The starting design was a 71-residue minibinder that lay with its second strand along an exposed strand of its target, a Zn-ribbon domain-containing OB-fold protein from an Actinomycetes bacterium. Everything said here about structure and binding came from computation, not from measurement.

Target sequence: MDPAAREFYRRLAEDGSLATTRCETCRRTSFPPRVRCPGCGAPQEWVELPRRGRLHAFTTQETAARFRAPAVLALTELGEAVLPGIVNAPYESLAIGQEVHVELRREPETGLTLLGFEPA

Starting design: QVEVVEAEVEIEDEDGNITRVRHRAQAAARPAFIDGEEAIDAEAIVRRMTRLLARRLGARRVRMRIRRRIQ

Modelled complex:
Amino acid sequence: MDPAAREFYRRLAEDGSLATTRCETCRRTSFPPRVRCPGCGAPQEWVELPRRGRLHAFTTQETAARFRAPAVLALTELGEAVLPGIVNAPYESLAIGQEVHVELRREPETGLTLLGFEPA
Amino acid sequence: QVEVVEAEVEIEDEDGNITRVRHRAQAAARPAFIDGEEAIDAEAIVRRMTRLLARRLGARRVRMRIRRRIQ
Repeated sequence: MDPAAREFYRRLAEDGSLATTRCETCRRTSFPPRVRCPGCGAPQEWVELPRRGRLHAFTTQETAARFRAPAVLALTELGEAVLPGIVNAPYESLAIGQEVHVELRREPETGLTLLGFEPA
Repeated sequence: QVEVVEAEVEIEDEDGNITRVRHRAQAAARPAFIDGEEAIDAEAIVRRMTRLLARRLGARRVRMRIRRRIQ
């Protein structure tokens, strides 16, 4: 597992801290967290994210019966970063800018960093 | 400003099975950084979200058609 991803889950599980990385030079906060800034290669610092935010984008998907896809996948603004997650609400009930809050989700599959979002 | 798009996606897995996925999406009209890259409009956001989902599904090939509906 990538070191930054390991630290993200460690902070979340052990400290109850939802955090990502922000470049020390260009000050861009981004997700997923990375050891080095993807834009300029500079070192990054860990910054805490709020647990409430607003929908920036959301999508629903229709798949063949043999796939079970998430009902709604969303990108949510949490402070300065945009994070992906699954929204437990019908697509038709959602609006851009709507407030949601973070619910932790445990994915059984490897490498996934998706959060859960619930309407406020 | 809100952008609304629809996308049709065909996903081919390693066994050659084809799955068609349809997305309906809404996005803010302002840029966002997704996976370390800037997405400048709703189409770009949808493309990146679709690629993430396809990777999760184990896709070998992805074909995508996006139609803008409302601006």

The binder's Arg22, Arg24, Gln26 and Ala28 made backbone hydrogen bonds with the target's Glu62, Thr60, Phe58 and His56, respectively, joining the strands in antiparallel fashion. Between them, His23, Ala25 and Ala27 rested against the target's Gln61, Thr59 and Ala57. Val2 in the binder's first strand touched the target's Ile96, and Met49 in its helix touched the target's Thr59. Salt bridges linked the binder's Arg24, Arg30 and Asp35 to the target's Glu92, Glu77 and Arg34, in that order.

The first trial put leucine in place of Ala25, with no appreciable change in predicted binding. Like alanine, leucine lay against the target's Thr59. Nearby, the binder's Arg24 and Gln26 gained hydrogen bonds to the target's Tyr91, but these brought no clear advantage. There seemed to be room for a larger nonpolar side chain without much reward for it, and the starting design remained the running best.

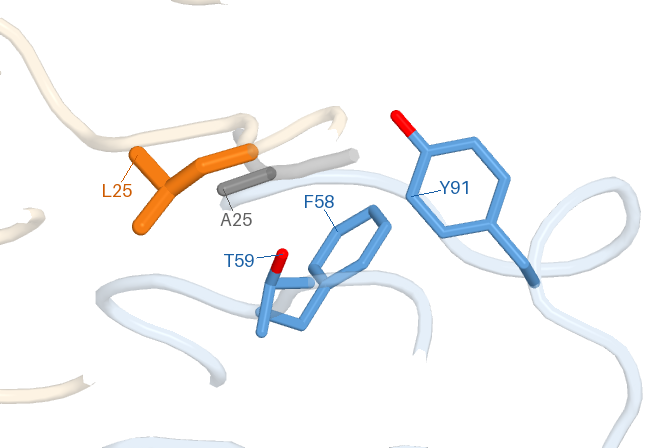
Leucine in place of Ala25 near the target's Phe58, Thr59 and Tyr91, with the old side chain in gray, the new one in orange and target residues in blue. Here and below, any dashes link polar atoms that lie close in one sampled model; some don't hold up in repeat predictions, and the text doesn't count them.

Leucine in place of Ile45, in the binder's helix, gave a predicted gain. Isoleucine had only grazed the target's Ala57, and leucine lightly brushed both Ala57 and Leu75. Such faint contacts hardly explained the result, although leucine, which branches farther from the backbone, generally suits a helix better. This variant became the running best.

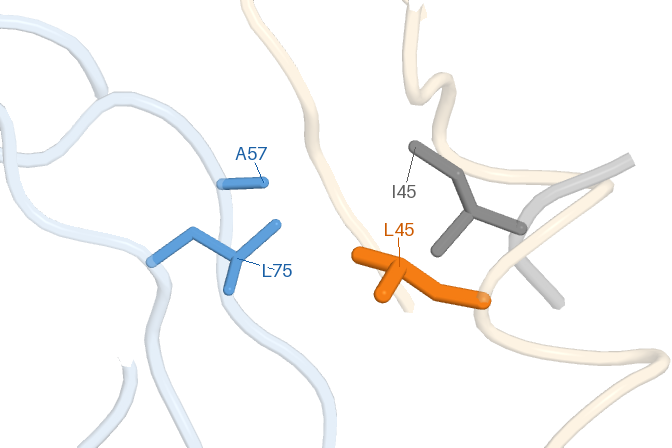
Leucine in place of Ile45 beside the target's Ala57 and Leu75, with the old binder superimposed on the new pose.

The next trial combined lysine in place of Ala25 with arginine in place of Ala27 and was expected to hurt binding severely. The alanines had sat against the target's Thr59 and Ala57, whereas the variant could not be placed reliably on the target at all. Long, charged side chains were probably hard to accommodate where methyl groups had fitted, though the blame could not be divided between them. Both alanines stayed.

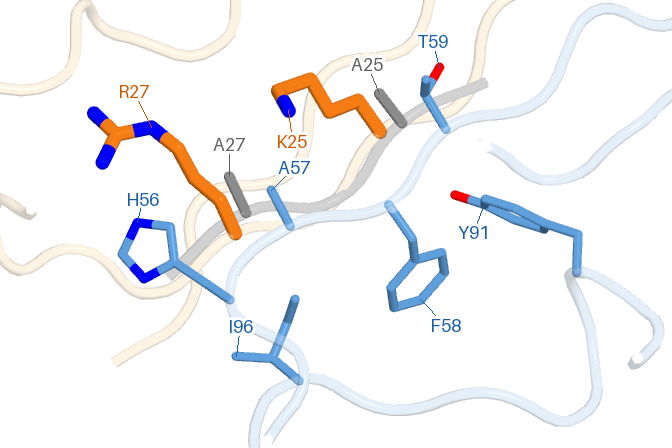
Lysine in place of Ala25 and arginine in place of Ala27, with the target's His56 to Thr59, Tyr91 and Ile96.

Asparagine in place of Ala28, together with glutamine in place of Met49, was expected to enhance affinity. Asn28 preserved the backbone bond to the target's His56 and added side-chain contact with His56 and Ile96. In the helix, methionine had by now been touching the target's Thr59 and Gln61, while glutamine touched Thr59 alone. The binder's Arg30 also gained a hydrogen bond to His56. Fuller packing at the end of the strand may have helped, as may a polar amide beside polar target residues, but neither replacement was tested alone. Both entered the running best.

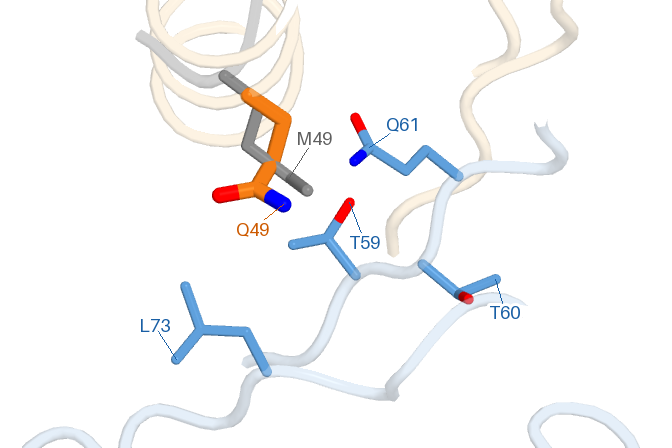
Glutamine in place of Met49, with the target's Thr59, Thr60, Gln61 and Leu73.

With asparagine in place of the binder's Leu57, predicted affinity stayed about level. Leucine had reached from the helix to the target's Phe67, and asparagine found no lasting partner. That hydrophobic contact apparently contributed little, but removing it offered nothing either, so leucine was retained.

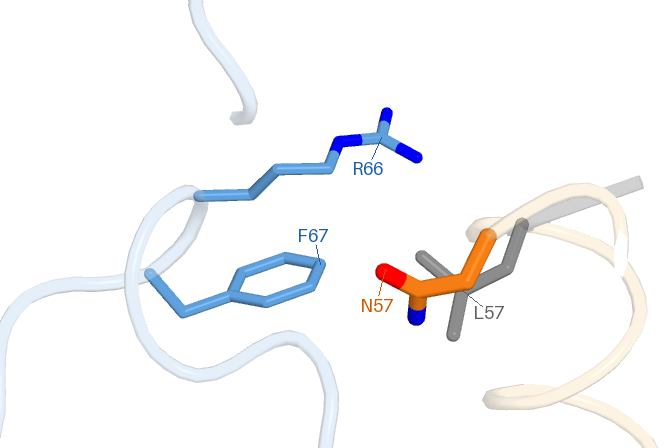
Asparagine in place of Leu57, near the target's Arg66 and Phe67.

Glycine in place of His23 was expected to help. Histidine had leaned on the target's Gln61 and hydrogen-bonded to it, whereas glycine only skimmed the target's Thr60. However, the binder's Val21, Gln49 and Leu53 now all closed on Gln61. Glycine is usually costly in a strand, but removing the ring here may have let the strand and helix settle around that target side chain. The replacement was carried forward.

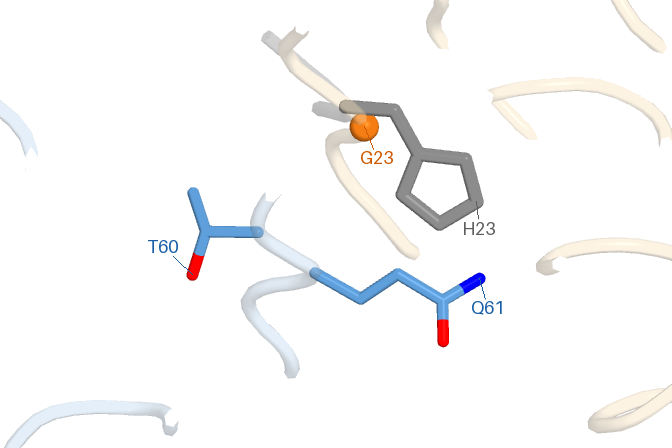
Glycine in place of His23, with the target's Thr60 and Gln61.

Serine in place of Arg24 made little difference to predicted binding. It gave up salt bridges with the target's Glu62 and Glu92, yet kept the backbone hydrogen bonds to Thr59 and Thr60 and the contact with Tyr91. The main chain therefore seemed to matter more here than the positive charge. Arginine remained in the running best.

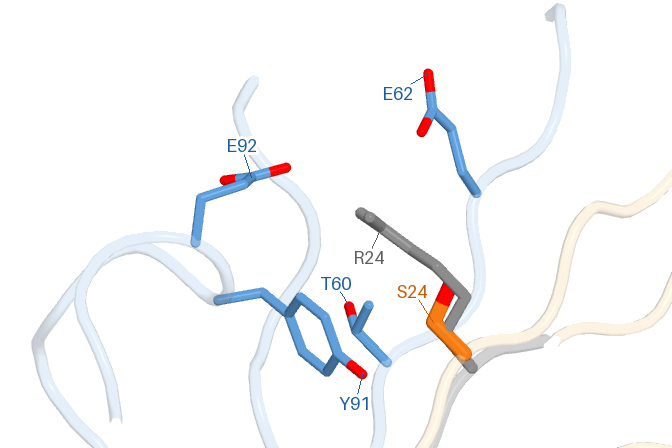
Serine in place of Arg24, among the target's Thr60, Glu62, Tyr91 and Glu92.

Tyrosine in place of Arg22 was likewise predicted to be neutral. The salt bridge to the target's Glu62 disappeared, while the backbone bond to the same residue held. Ion pairs exposed to water often add little net stability, which may have been the case here. The replacement was not adopted.

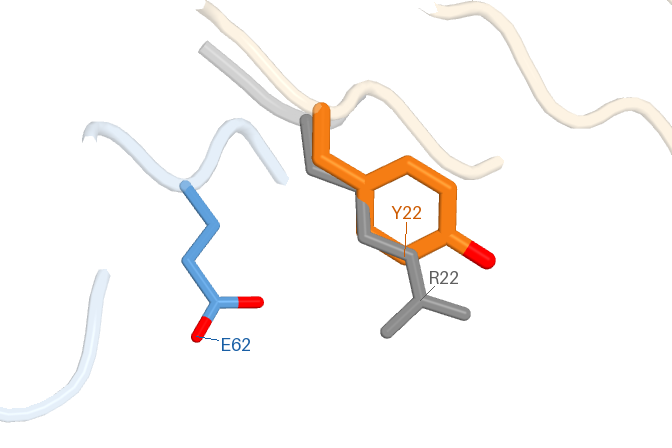
Tyrosine in place of Arg22, next to the target's Glu62.

Pairing leucine in place of Gln26 with arginine in place of Leu53 produced a large predicted loss. Arg53 still touched the target's Gln61 and Leu26 still touched its Ile96, but the strand had slipped by two residues. The binder's position 26 now paired with His56 instead of Phe58, and its Arg22 with Thr60 instead of Glu62. Its Val2 also lost hold of Ile96. Either replacement could have unsettled the original alignment, and both were discarded.

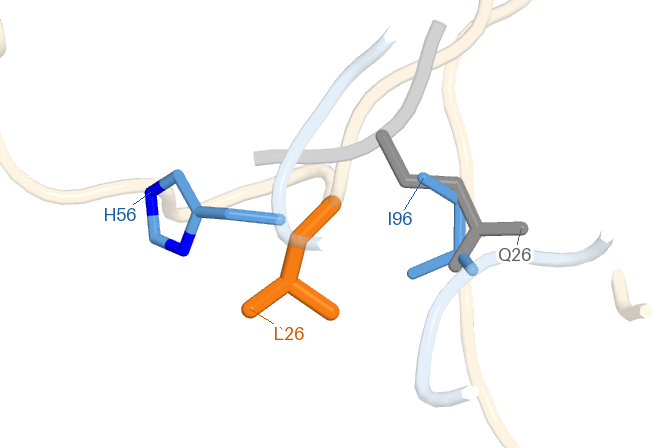
Leucine in place of Gln26, with the target's His56 and Ile96 and the old binder overlaid on the new pose.

Asparagine in place of the binder's Ile34 brought neither a predicted gain nor a loss. This loop residue traded contact with the target's Leu75 for contacts with Phe31 and Val82, including a hydrogen bond to the Val82 backbone. Meanwhile, the binder's Asp35 lost its backbone bond to Phe31. The loop appeared to have found a different but comparable arrangement, and isoleucine stayed.

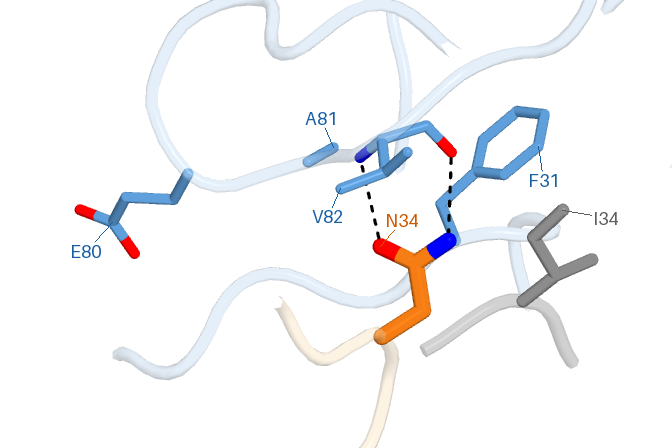
Asparagine in place of Ile34 near the target's Phe31, Glu80, Ala81 and Val82, with the old binder superimposed on the new pose.

Glutamate in place of Ala27, made along with leucine in place of Gln49, was expected to reduce affinity sharply. No dependable binding pose emerged. Ala27 had fitted against the target's Ala57, and Gln49 had both touched and hydrogen-bonded to the target's Gln61. As in the earlier arginine variant, a charged side chain at position 27 was a plausible culprit, but this trial could not separate its effect from that of the leucine. Neither was kept.

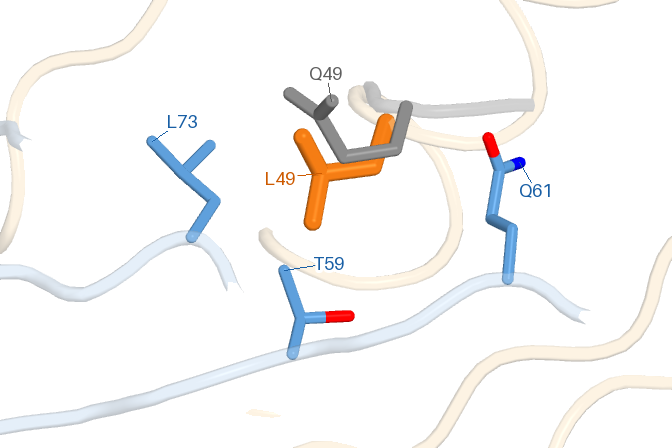
Leucine in place of Gln49 near the target's Thr59, Gln61 and Leu73, with the variant overlaid on the earlier design's pose.

Alanine in place of Thr19 left the predicted affinity essentially unchanged. Threonine had made only glancing contact with the target's Thr63, and alanine made none that persisted. This end of the binder's strand seemed peripheral to the interface, and the running best stood.

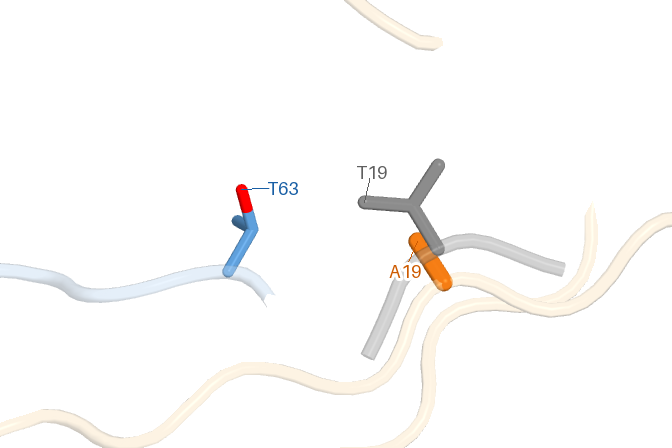
Alanine in place of Thr19, near the target's Thr63.

Tyrosine in place of Val21 was expected to hurt. It touched the target's Gln61 and Thr63, just as valine had, but the binder's Leu53 lost its contact with Gln61. The bulky ring may have crowded the helix away, much as His23 seemed to have done. Valine, compact and well suited to a strand, was retained.

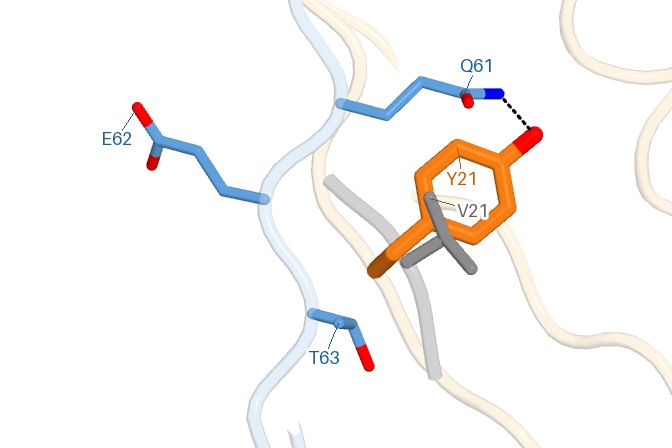
Tyrosine in place of Val21, alongside the target's Gln61, Glu62 and Thr63.

For serine in place of Asp35, the binding prediction scarcely moved. Aspartate had formed a backbone bond with the target's Phe31, rested on Pro32 and made a salt bridge with Arg34. Serine had only a hydrogen bond to the Phe31 backbone, while the binder's Ile34 picked up contact with the target's Val82. The loop seemed able to do without the salt bridge, but the running best kept its aspartate.

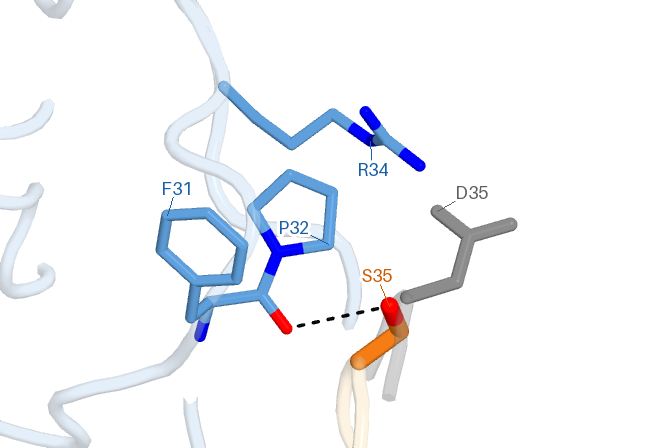
Serine in place of Asp35, with the target's Phe31, Pro32 and Arg34.

Glutamate in place of Asp35 was also expected to bind about as well as the running best. It kept the backbone bond to the target's Phe31 but, despite its charge, did not pair with the target's Arg34, and it lost touch with Pro32. A hydrogen bond to Phe31 was the feature shared by aspartate, serine and glutamate, suggesting that the side chain's identity mattered little. Aspartate again stayed.

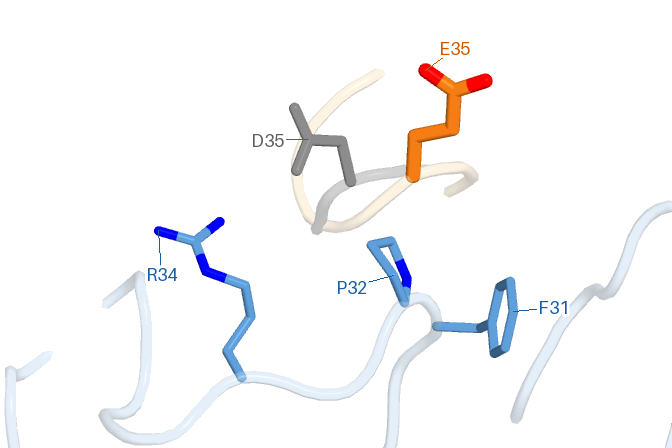
Glutamate in place of Asp35, with the target's Phe31, Pro32 and Arg34.

Lysine in place of the binder's Arg30 had no clear effect on predicted affinity. The salt bridge to the target's Glu77 and the hydrogen bond to His56 gave way to a faint touch on His56. Here too, a loop's ion pair appeared dispensable. The replacement was set aside.

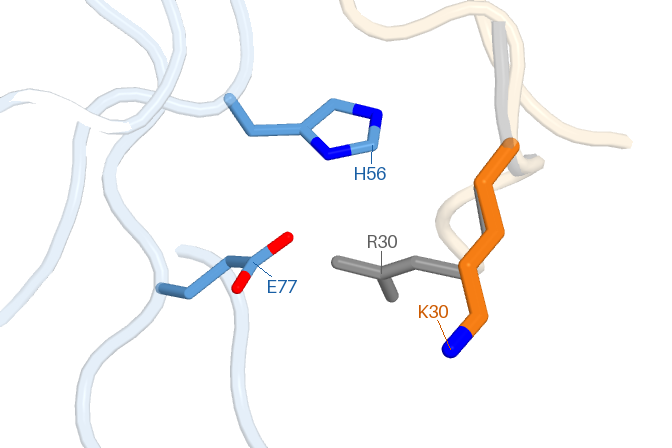
Lysine in place of Arg30, near the target's His56 and Glu77.

Glutamate in place of Ala27, this time alone, caused a large predicted loss. Alanine's contact with the target's Ala57 vanished, and glutamate found no steady partner. The strand again slid out of register, with the binder's Arg20 taking over from Arg22 opposite the target's Glu62, and Val4 from Val2 against the target's Ile96. This replacement was thus damaging enough to account for the earlier loss without Leu49. The site probably could not house a long, charged side chain, although size and charge were not tested separately. Alanine was kept.

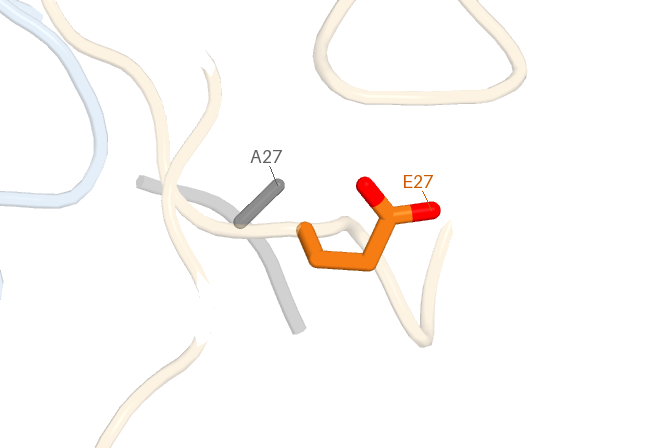
Glutamate in place of Ala27, with the old binder overlaid on the new pose and no target residue near enough to be drawn.

A trial with isoleucine in place of Val2 and glutamate in place of Arg24 was expected to reduce affinity greatly. Ile2 still touched the target's Ile96, and Glu24 kept its backbone bonds, but the salt bridges to the target's Glu62 and Glu92 were gone. The binder's helix also lost contacts with the target's Gln61. Since serine had been tolerated at position 24, the missing salt bridges were an unlikely explanation. Repulsion from the two target glutamates was more plausible, though a contribution from Ile2 could not be excluded. Both replacements were dropped.

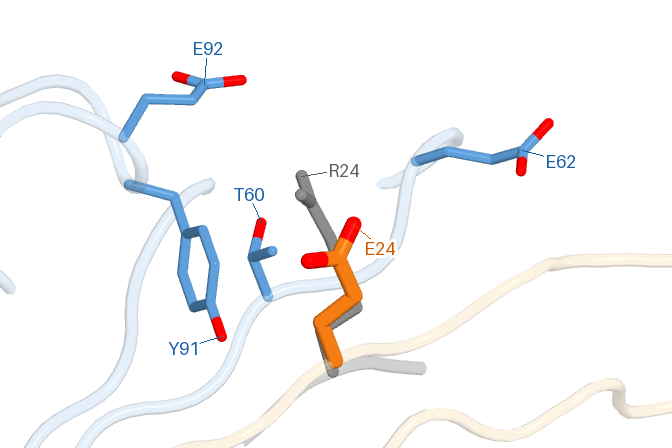
Glutamate in place of Arg24, among the target's Thr60, Glu62, Tyr91 and Glu92.

Valine in place of the binder's Ala32 left predicted binding much as it was. It kept alanine's contact with the target's His56 and also reached Val82. The extra nonpolar contact in this loop apparently added little, and it was not adopted.

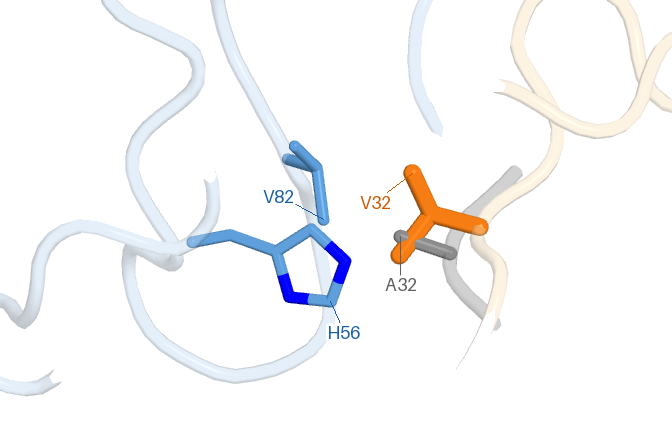
Valine in place of Ala32, with the target's His56 and Val82.

The best design overall therefore carried glycine in place of His23, asparagine in place of Ala28, leucine in place of Ile45 and glutamine in place of Met49. Its interface was modelled with confidence, and it represented a large predicted gain over the start.

Final design: QVEVVEAEVEIEDEDGNITRVRGRAQANARPAFIDGEEAIDAEALVRRQTRLLARRLGARRVRMRIRRRIQ

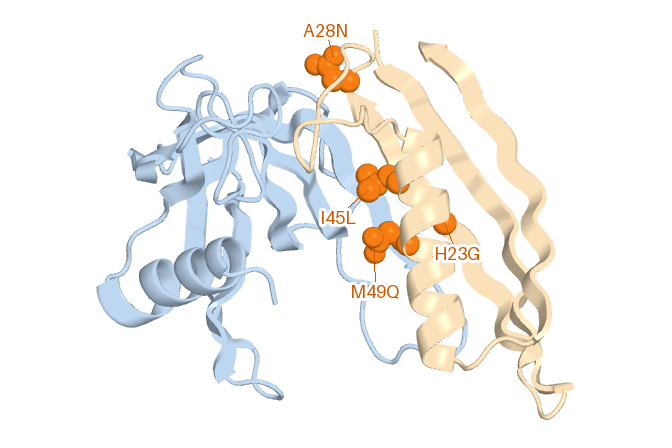
The whole final complex, with the target in pale blue, the binder in pale orange and the side chains that differ from the start as orange spheres.

For this target, the predictions favored a strand held in register, with the backbone of binder positions 22, 24, 26 and 28 paired to the target's Glu62, Thr60, Phe58 and His56. They favored small side chains at several positions in between and alongside: alanine at 27 against the target's Ala57, glycine at 23, and valine at 21 beside the target's Gln61. Position 25 accepted alanine or leucine. In the helix, leucine was preferred at 45, and glutamine at 49 was favored jointly with asparagine at 28. Gln26 and Leu53 were best left in place, given the predicted loss when they were replaced together.

Individual salt bridges and loop contacts counted for little in the predictions, leaving latitude at binder positions 22, 30, 32, 34 and 35, while position 24 took arginine or serine. The features they disfavored were a long, charged side chain at 27, a bulky ring at 21 or 23 and, less certainly, a negative charge at 24 beside the target's Glu62 and Glu92.